Minibinder mutations against a Microbacterium antibiotic biosynthesis monooxygenase

The binder covers a surface of the target made of β-strands, neighboring helices and a loop, where hydrophobic side chains lie among charged ones. The target is an antibiotic biosynthesis monooxygenase from an unclassified Microbacterium, possibly just one domain of it, and the binder is a helical protein of 65 residues.

Target sequence: MTPLSLTVGATVIWVQLRVRPAEEARFRAAAATLAERSLAEEVGCLQYDVVSLDEASCRYSIYEVYADEAALAAHRAAPHYAEWEAMAPSFFEEGGASIRIGVRMVPPSV

Starting binder: NMTDTELRLFANKAQGTKDEREAFEELLKLAIKKGHKSAIKLIKKSLKEGNYDALPQVFGYLFIA

Computed backbone of the complex, before any changes:
Amino acid sequence: MTPLSLTVGATVIWVQLRVRPAEEARFRAAAATLAERSLAEEVGCLQYDVVSLDEASCRYSIYEVYADEAALAAHRAAPHYAEWEAMAPSFFEEGGASIRIGVRMVPPSV
Amino acid sequence: NMTDTELRLFANKAQGTKDEREAFEELLKLAIKKGHKSAIKLIKKSLKEGNYDALPQVFGYLFIA
């Protein structure tokens, strides 16, 4: 592990999603692309997990960690984010996305 | 006027504080600027009721992850 991936004070984003069943395959592909490019291309994106909450219900969470708010701003300015943003409203049930933002207080164990 | 980033930070910090109403008033301005009808409706309801528990859903409308 590296100190940057475990920094205290990192900006954490916790997303809860209700994905429309008809869009689930497109959502999974787009979310995977966003996660892969964020981790590969953004020095400040420390973690990006797409999590299935229940196999039957099309409910997902996304857990994101950025070194600081500047790193989050860089994520939102990135071309791969723009591609995601253009598609994402079509994936979710009405009111089906919620976002919480916090600060990491305790790093993961080694 | 706040940038989108400044507003997101302000609204996030305002949770559970005396600043919640002001944060939702600023979020309403952004929702109107974006033409986001569902966000506008939710924010107006929150302001009318004085209940700001819907902030995560407002963020979901305005600040897609």
């Amino acid at each position: 592990m590296t100190p940057l991936s475990l920094t205290v004070g990192a900006t954490v984003i916790w997303v809860q999603l209700r994905v429309r069943p008809a869009e689930e395959a497109r959502f999974r592909a787009a979310a995977a692309t966003l996660a892969e490019r964020s981790l590969a291309e953004e020095v400040g994106c420390l973690q990006y997990d797409v999590v299935s909450l229940d196999e039957a219900s099309c409910r997902y969470s996304i857990y994101e960690v950025y070194a600081d708010e500047a790193a989050l701003a860089a994520h939102r300015a990135a071309p791969h984010y723009a591609e995601w943003e253009a598609m994402a409203p079509s994936f979710f049930e009405e009111g089906g996305a919620s976002i919480r933002i916090g600060v990491r207080m305790v790093p993961p164990s080694v | 006027n706040m940038t989108d980033t400044e507003l997101r930070l302000f609204a996030n910090k305002a949770q559970g504080t005396k600043d919640e109403r002001e944060a939702f008033e600023e979020l309403l301005k952004l929702a109107i600027k974006k033409g986001h009808k569902s966000a506008i409706k939710l924010i107006k309801k929150s302001l009318k009721e004085g209940n700001y528990d819907a902030l995560p859903q407002v963020f979901g409308y305005l600040f897609i992850a």

All interfaces here are computer models, and the effects on binding are predicted from them rather than measured. Each step mutates the reference, meaning the best binder so far, and is compared with it.

Step 1 is Pro56→Ile, in binder helix 4. The proline lies against target Ser98 and Arg100 and forms a backbone-to-backbone hydrogen bond with target Ile99. With this mutation, predicted affinity decreases relative to the reference. The variant cannot be placed reliably on the target, so its contacts are unknown. The proline ring may hold the backbone in a shape suited to the target strand.

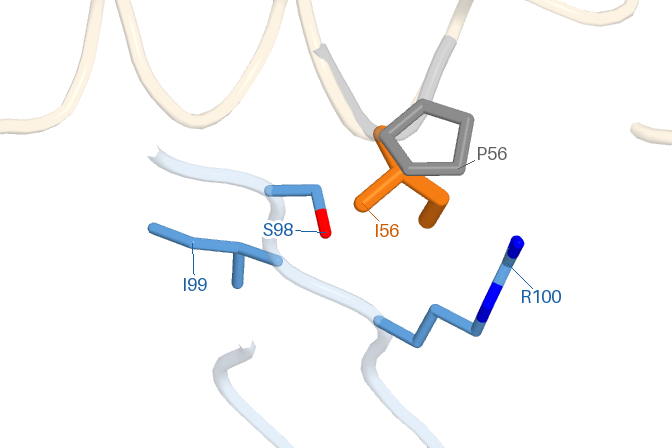
Pro56→Ile, laid onto the reference pose beside target Ser98, Ile99 and Arg100, with the old side chain gray, the new one orange and target residues blue. Only one of the repeated predictions is pictured each time, with dashes for its possible hydrogen bonds; the text goes by what most predictions agree on, which may be fewer bonds.

Step 2 is Pro56→Trp/Phe63→Ile, replacing the same proline and a helix 4 phenylalanine that rests on target Arg76. The variant's predicted affinity sinks far below the reference. No dependable pose emerges. Losing the proline may again contribute, but the two effects cannot be separated.

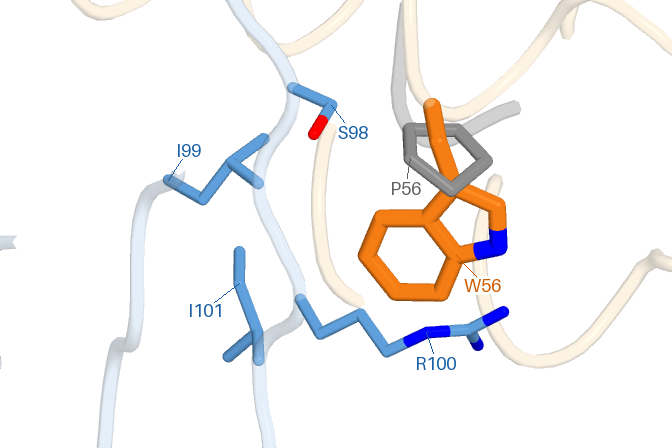
Pro56→Trp beside target Ser98, Ile99, Arg100 and Ile101.

Step 3 is Leu9→Ile/Asn12→Asp, in helix 1. The leucine touches target Glu69, and the asparagine hydrogen-bonds to the backbone of target Ile101. I'd call the pair a predicted loser for binding. Its placement is uncertain. Aspartate lacks asparagine's side-chain hydrogen-bond donor, and β-branched isoleucine suits a helix less well than leucine, so either could be responsible.

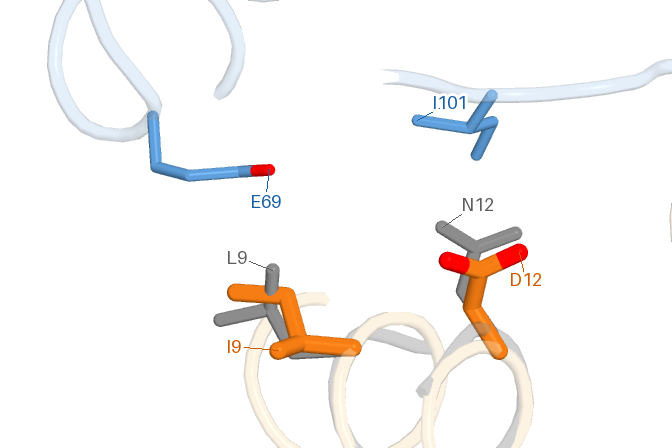
Leu9→Ile/Asn12→Asp with target Glu69 and Ile101.

Step 4 is Ser38→Asn/Phe63→Ser. Ser38, in binder helix 3, hydrogen-bonds to target Glu94, while Phe63 leans on target Arg76. The mutations greatly boost predicted affinity, and this variant becomes the reference. Asn38 keeps the bond to Glu94, and Ser63 only grazes target Arg76 and Ile99.

The binder also shifts. Its Asp4 gains a salt bridge with Arg76, and its Thr5 settles against target Leu72 and Ala73. Binder Arg8 loses its salt bridge with target Glu69 and its contact with Ile101, and binder Tyr61 loses its hydrogen bond to Glu94. The new seating may explain the gain, but neither mutation can be credited alone.

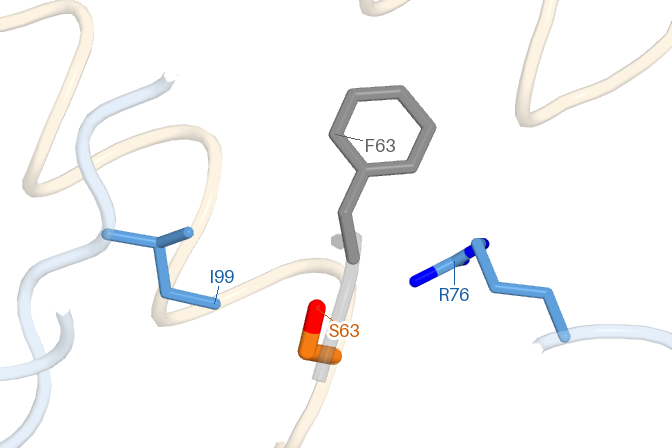
Phe63→Ser with target Arg76 and Ile99.

Step 5 is Asn12→Ile/Phe59→Trp. The asparagine touches target Ile101 and bonds to its backbone, and the phenylalanine, in helix 4, covers target Ile99 and Ile101. Computed affinity falls sharply relative to the reference. There is no trustworthy pose to inspect, though isoleucine cannot make the side-chain hydrogen bond and tryptophan may be too large for this patch.

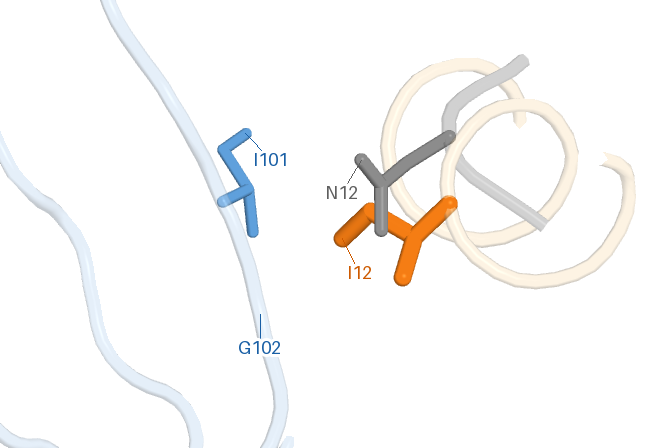
Asn12→Ile with target Ile101 and Gly102.

Step 6 is Arg8→Met, in helix 1. The arginine lies against target Arg76, putting two positive charges close together. The variant's predicted affinity rises above the reference, and the mutation is carried forward. Met8 contacts target Ile101, binder Tyr61 regains its bond to target Glu94, and binder Ser63 bonds to Arg76. The Asp4 salt bridge goes, as does binder Ile64's contact with target Ala97. Trading charge repulsion for hydrophobic contact probably outweighs those losses.

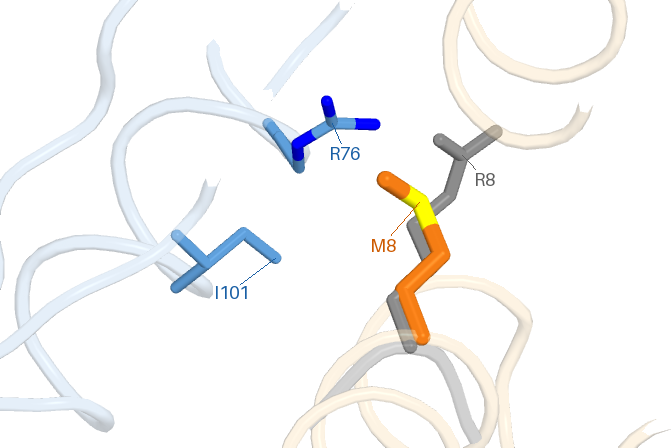
Arg8→Met with target Arg76 and Ile101.

Step 7 is Leu9→Phe/Pro56→Trp. The leucine touches target Glu69, and the proline bonds through its backbone to target Ile99 and rests on Arg100. I'd call this a heavy loser for predicted binding. Phe9 reaches target Thr11, Leu72 and Ile101 as well as Glu69, Trp56 keeps the proline's contacts, and binder Thr5 stops packing against target Arg76. These contacts hardly explain so large a drop, which may partly reflect the missing proline ring.

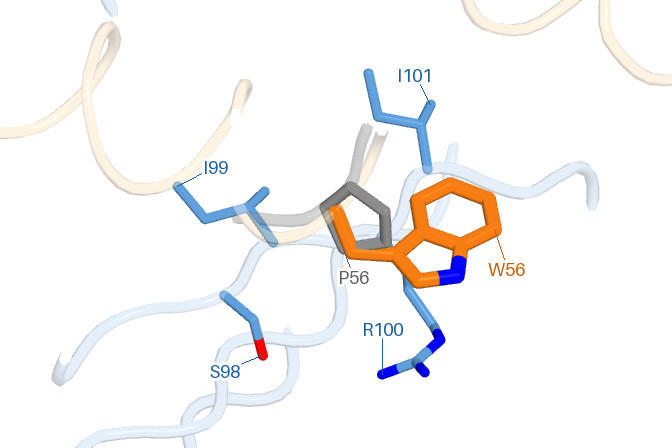
Pro56→Trp against target residues Ser98 to Ile101.

Step 8 is Ser63→Phe, which restores the starting residue in place of a serine that hydrogen-bonds to target Arg76. The mutation boosts modelled affinity and joins the reference. Phe63 bonds to Arg76 through its backbone, so the contacts reveal little advantage, though phenylalanine may support the end of helix 4 better. This hints that Ser63 is not the source of the gain in step 4, although position 8 has changed since then.

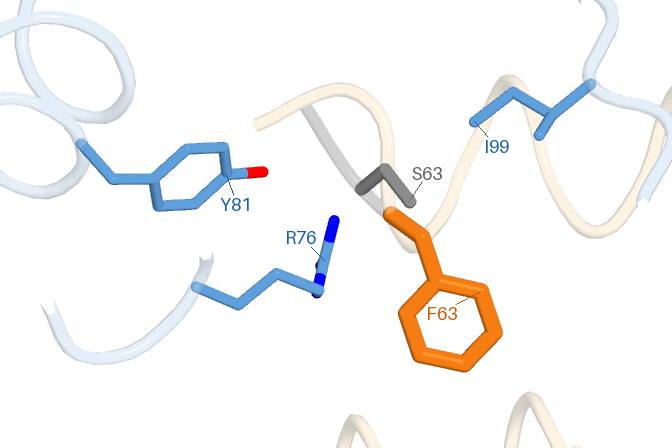
Ser63→Phe with target Arg76, Tyr81 and Ile99.

Step 9 is Phe59→Trp/Gly60→Trp, in helix 4. The phenylalanine sits on target Ile99 and Ile101, while the glycine just brushes target Ala97, Ser98 and Ile99. Predicted affinity decreases steeply relative to the reference. Trp59 keeps the same partners, and Trp60 meets target Phe92 and Ala97. Despite some added contacts elsewhere, binder Tyr61 leaves target Gly95 and binder Ile64 leaves Phe92. Two adjacent bulky rings may displace neighbors that already fit.

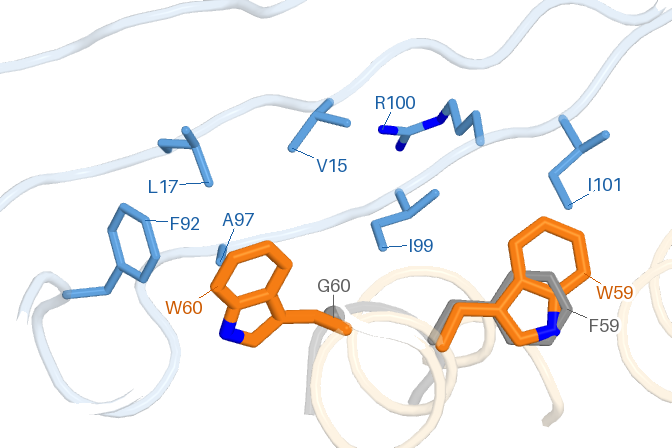
Phe59→Trp/Gly60→Trp with target residues including Phe92, Ala97, Ile99 and Ile101.

Step 10 is Ala65→Trp, at the binder's C-terminus, where alanine scarcely reaches target Tyr81. The variant's affinity is expected to sink below the reference. Trp65 lodges among target residues including Val15, Leu17, Trp84, Phe92 and Ile99, and its backbone bonds to target His75. Binder Ile64 exchanges Phe92 for other partners, and binder Tyr61 and Phe63 lose their hydrogen bonds to the target. Accommodating the ring seems to cost more than its packing returns.

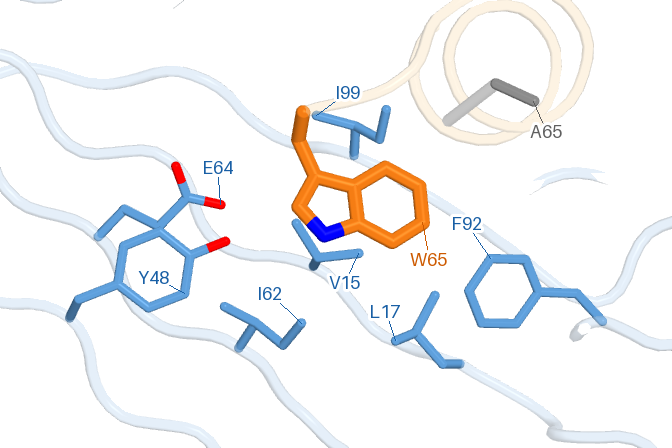
Ala65→Trp, with the old binder laid onto the new pose, among target residues including Val15, Leu17, Phe92 and Ile99.

Step 11 is Pro56→Asn, at the residue that touches target Arg100 and bonds to the Ile99 backbone. I'd call it a loser for modelled binding. Asn56 keeps both interactions and adds packing against Ile99, so lost contacts are not the explanation. Together with step 1, this suggests that proline's rigidity is what matters.

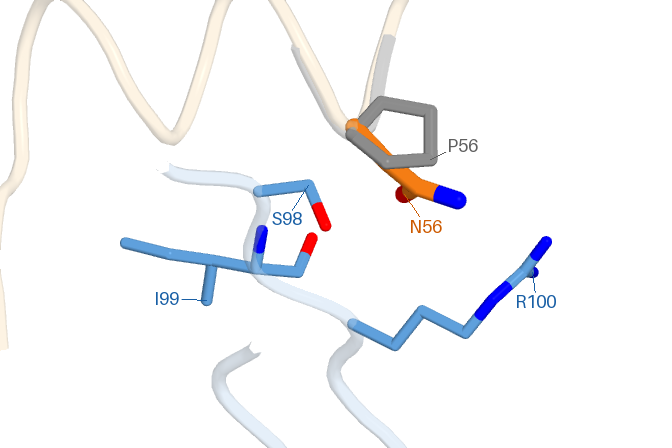
Pro56→Asn with target Ser98, Ile99 and Arg100.

Step 12 is Met8→Glu, replacing the methionine that rests on target Ile101. The mutation severely compromises predicted affinity. Yet Glu8 still touches Ile101 and forms a salt bridge with target Arg76, binder Lys34 pairs with target Glu85, and binder Ala65 gains contacts. Binder Thr5 loses its packing against Arg76. Since both arginine and glutamate trail methionine, stripping water from a charge here may cost more than a salt bridge repays.

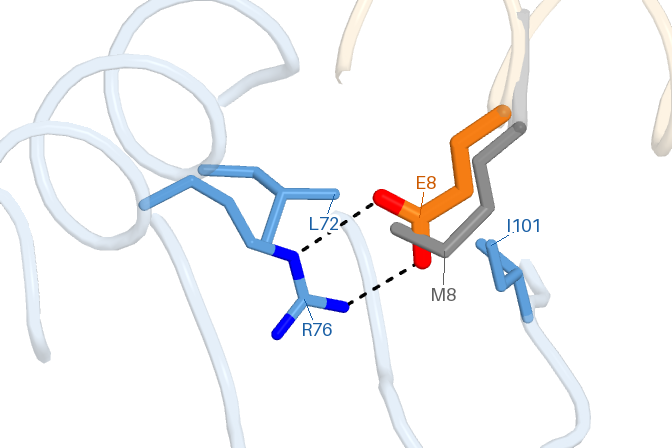
Met8→Glu with target Leu72, Arg76 and Ile101.

Step 13 is Ala65→Ser, at the terminal residue that lightly touches target Tyr81. Predicted affinity roughly matches the reference, which keeps its alanine. Ser65 makes no lasting contact with the target, so exchanging one small side chain for another probably matters little here.

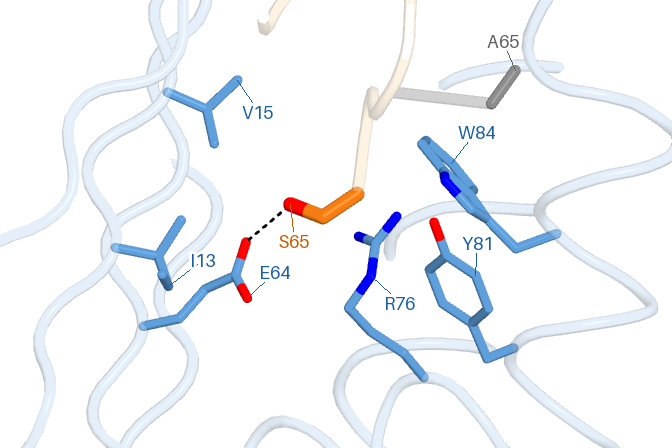
Ala65→Ser, with the old binder laid onto the new pose, near target residues including Val15, Tyr81 and Trp84.

Step 14 is Phe63→Leu, where the phenylalanine's backbone bonds to target Arg76. The variant's computed affinity drops below the reference. Leu63 keeps that bond and also nestles against Arg76, so the contacts do not account for the result. With serine also trailing phenylalanine, the aromatic ring may help by steadying the binder itself.

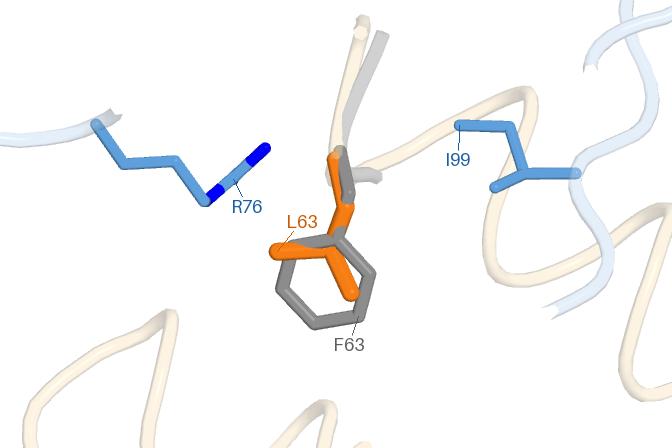
Phe63→Leu with target Arg76 and Ile99.

Step 15 is Lys13→Leu, in helix 1, where the lysine forms a salt bridge with target Glu69. I'd call this mutation a predicted loser for binding. Leu13 finds no consistent partner on the target, and the missing charge pair is the likely cause.

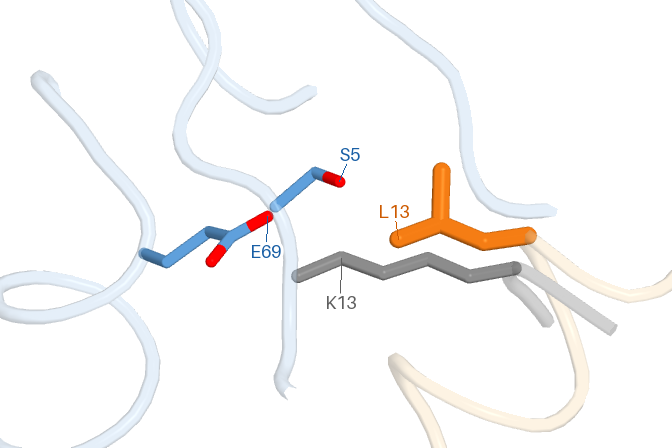
Lys13→Leu with target Ser5 and Glu69.

Step 16 is Pro56→Ala/Ile64→Tyr. The proline meets target Ile99 and Arg100. The isoleucine, in the binder's tail, lies against target Leu17 and Phe92 and bonds through its backbone to Trp84. The pair compromises predicted affinity. Ala56 keeps the proline's contacts, while Tyr64 gives up Leu17 but adds target Ala88, Pro89 and a backbone bond to Tyr81. Losing either the proline ring or the Leu17 contact could explain the decline.

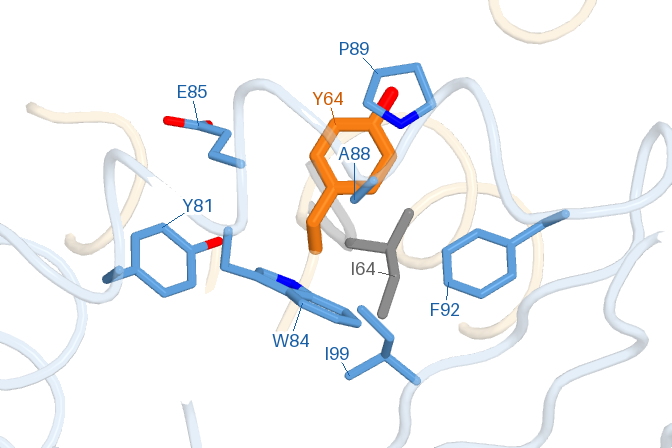
Ile64→Tyr with target residues including Tyr81, Trp84, Ala88, Pro89 and Phe92.

The best design overall is the reference from step 8. It differs from the start by Arg8→Met/Ser38→Asn, with position 63 back at phenylalanine. Its predicted binding is far better than that of the starting binder, and its interface is modelled with confidence.

Final binder: NMTDTELMLFANKAQGTKDEREAFEELLKLAIKKGHKNAIKLIKKSLKEGNYDALPQVFGYLFIA

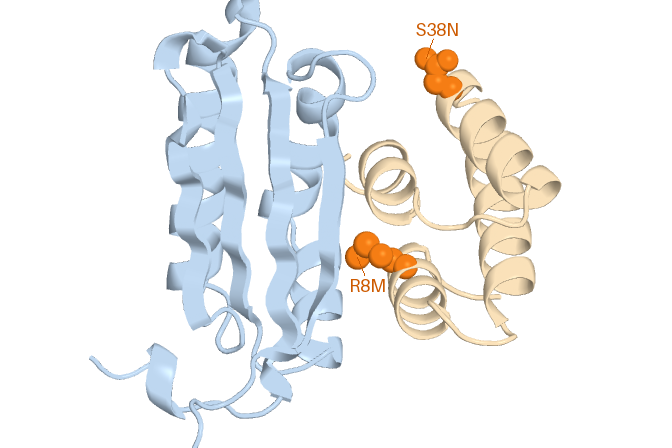
The whole final complex, with the target pale blue, the binder pale orange and side chains that differ from the start as orange spheres.

The predictions favor a binder that covers target Ile99 and Ile101 with uncharged side chains, here Met8, Asn12 and Phe59, and uses Pro56 for the backbone bond to Ile99. They prefer phenylalanine to serine or leucine at binder position 63. In the tail, hydrophobic Ile64 meets target Leu17 and Phe92, and position 65 does best small. Polar contacts complete the favored interface: binder Lys13 pairs with target Glu69, binder Thr5 bonds to target Arg76, and binder Asn38 and Tyr61 bond to target Glu94. Asn38 is never tested alone, and Thr5 and Tyr61 are never varied.

The predictions argue against a charge of either sign at binder position 8, against replacing Pro56 or removing the charge of Lys13, and against tryptophan at 65. Larger aromatics at 9, 59, 60 and 64 also fare poorly, though only paired mutations test them. On this surface, extra contacts often come with weaker predicted binding, so preserving the existing fit appears to matter more than adding bulk.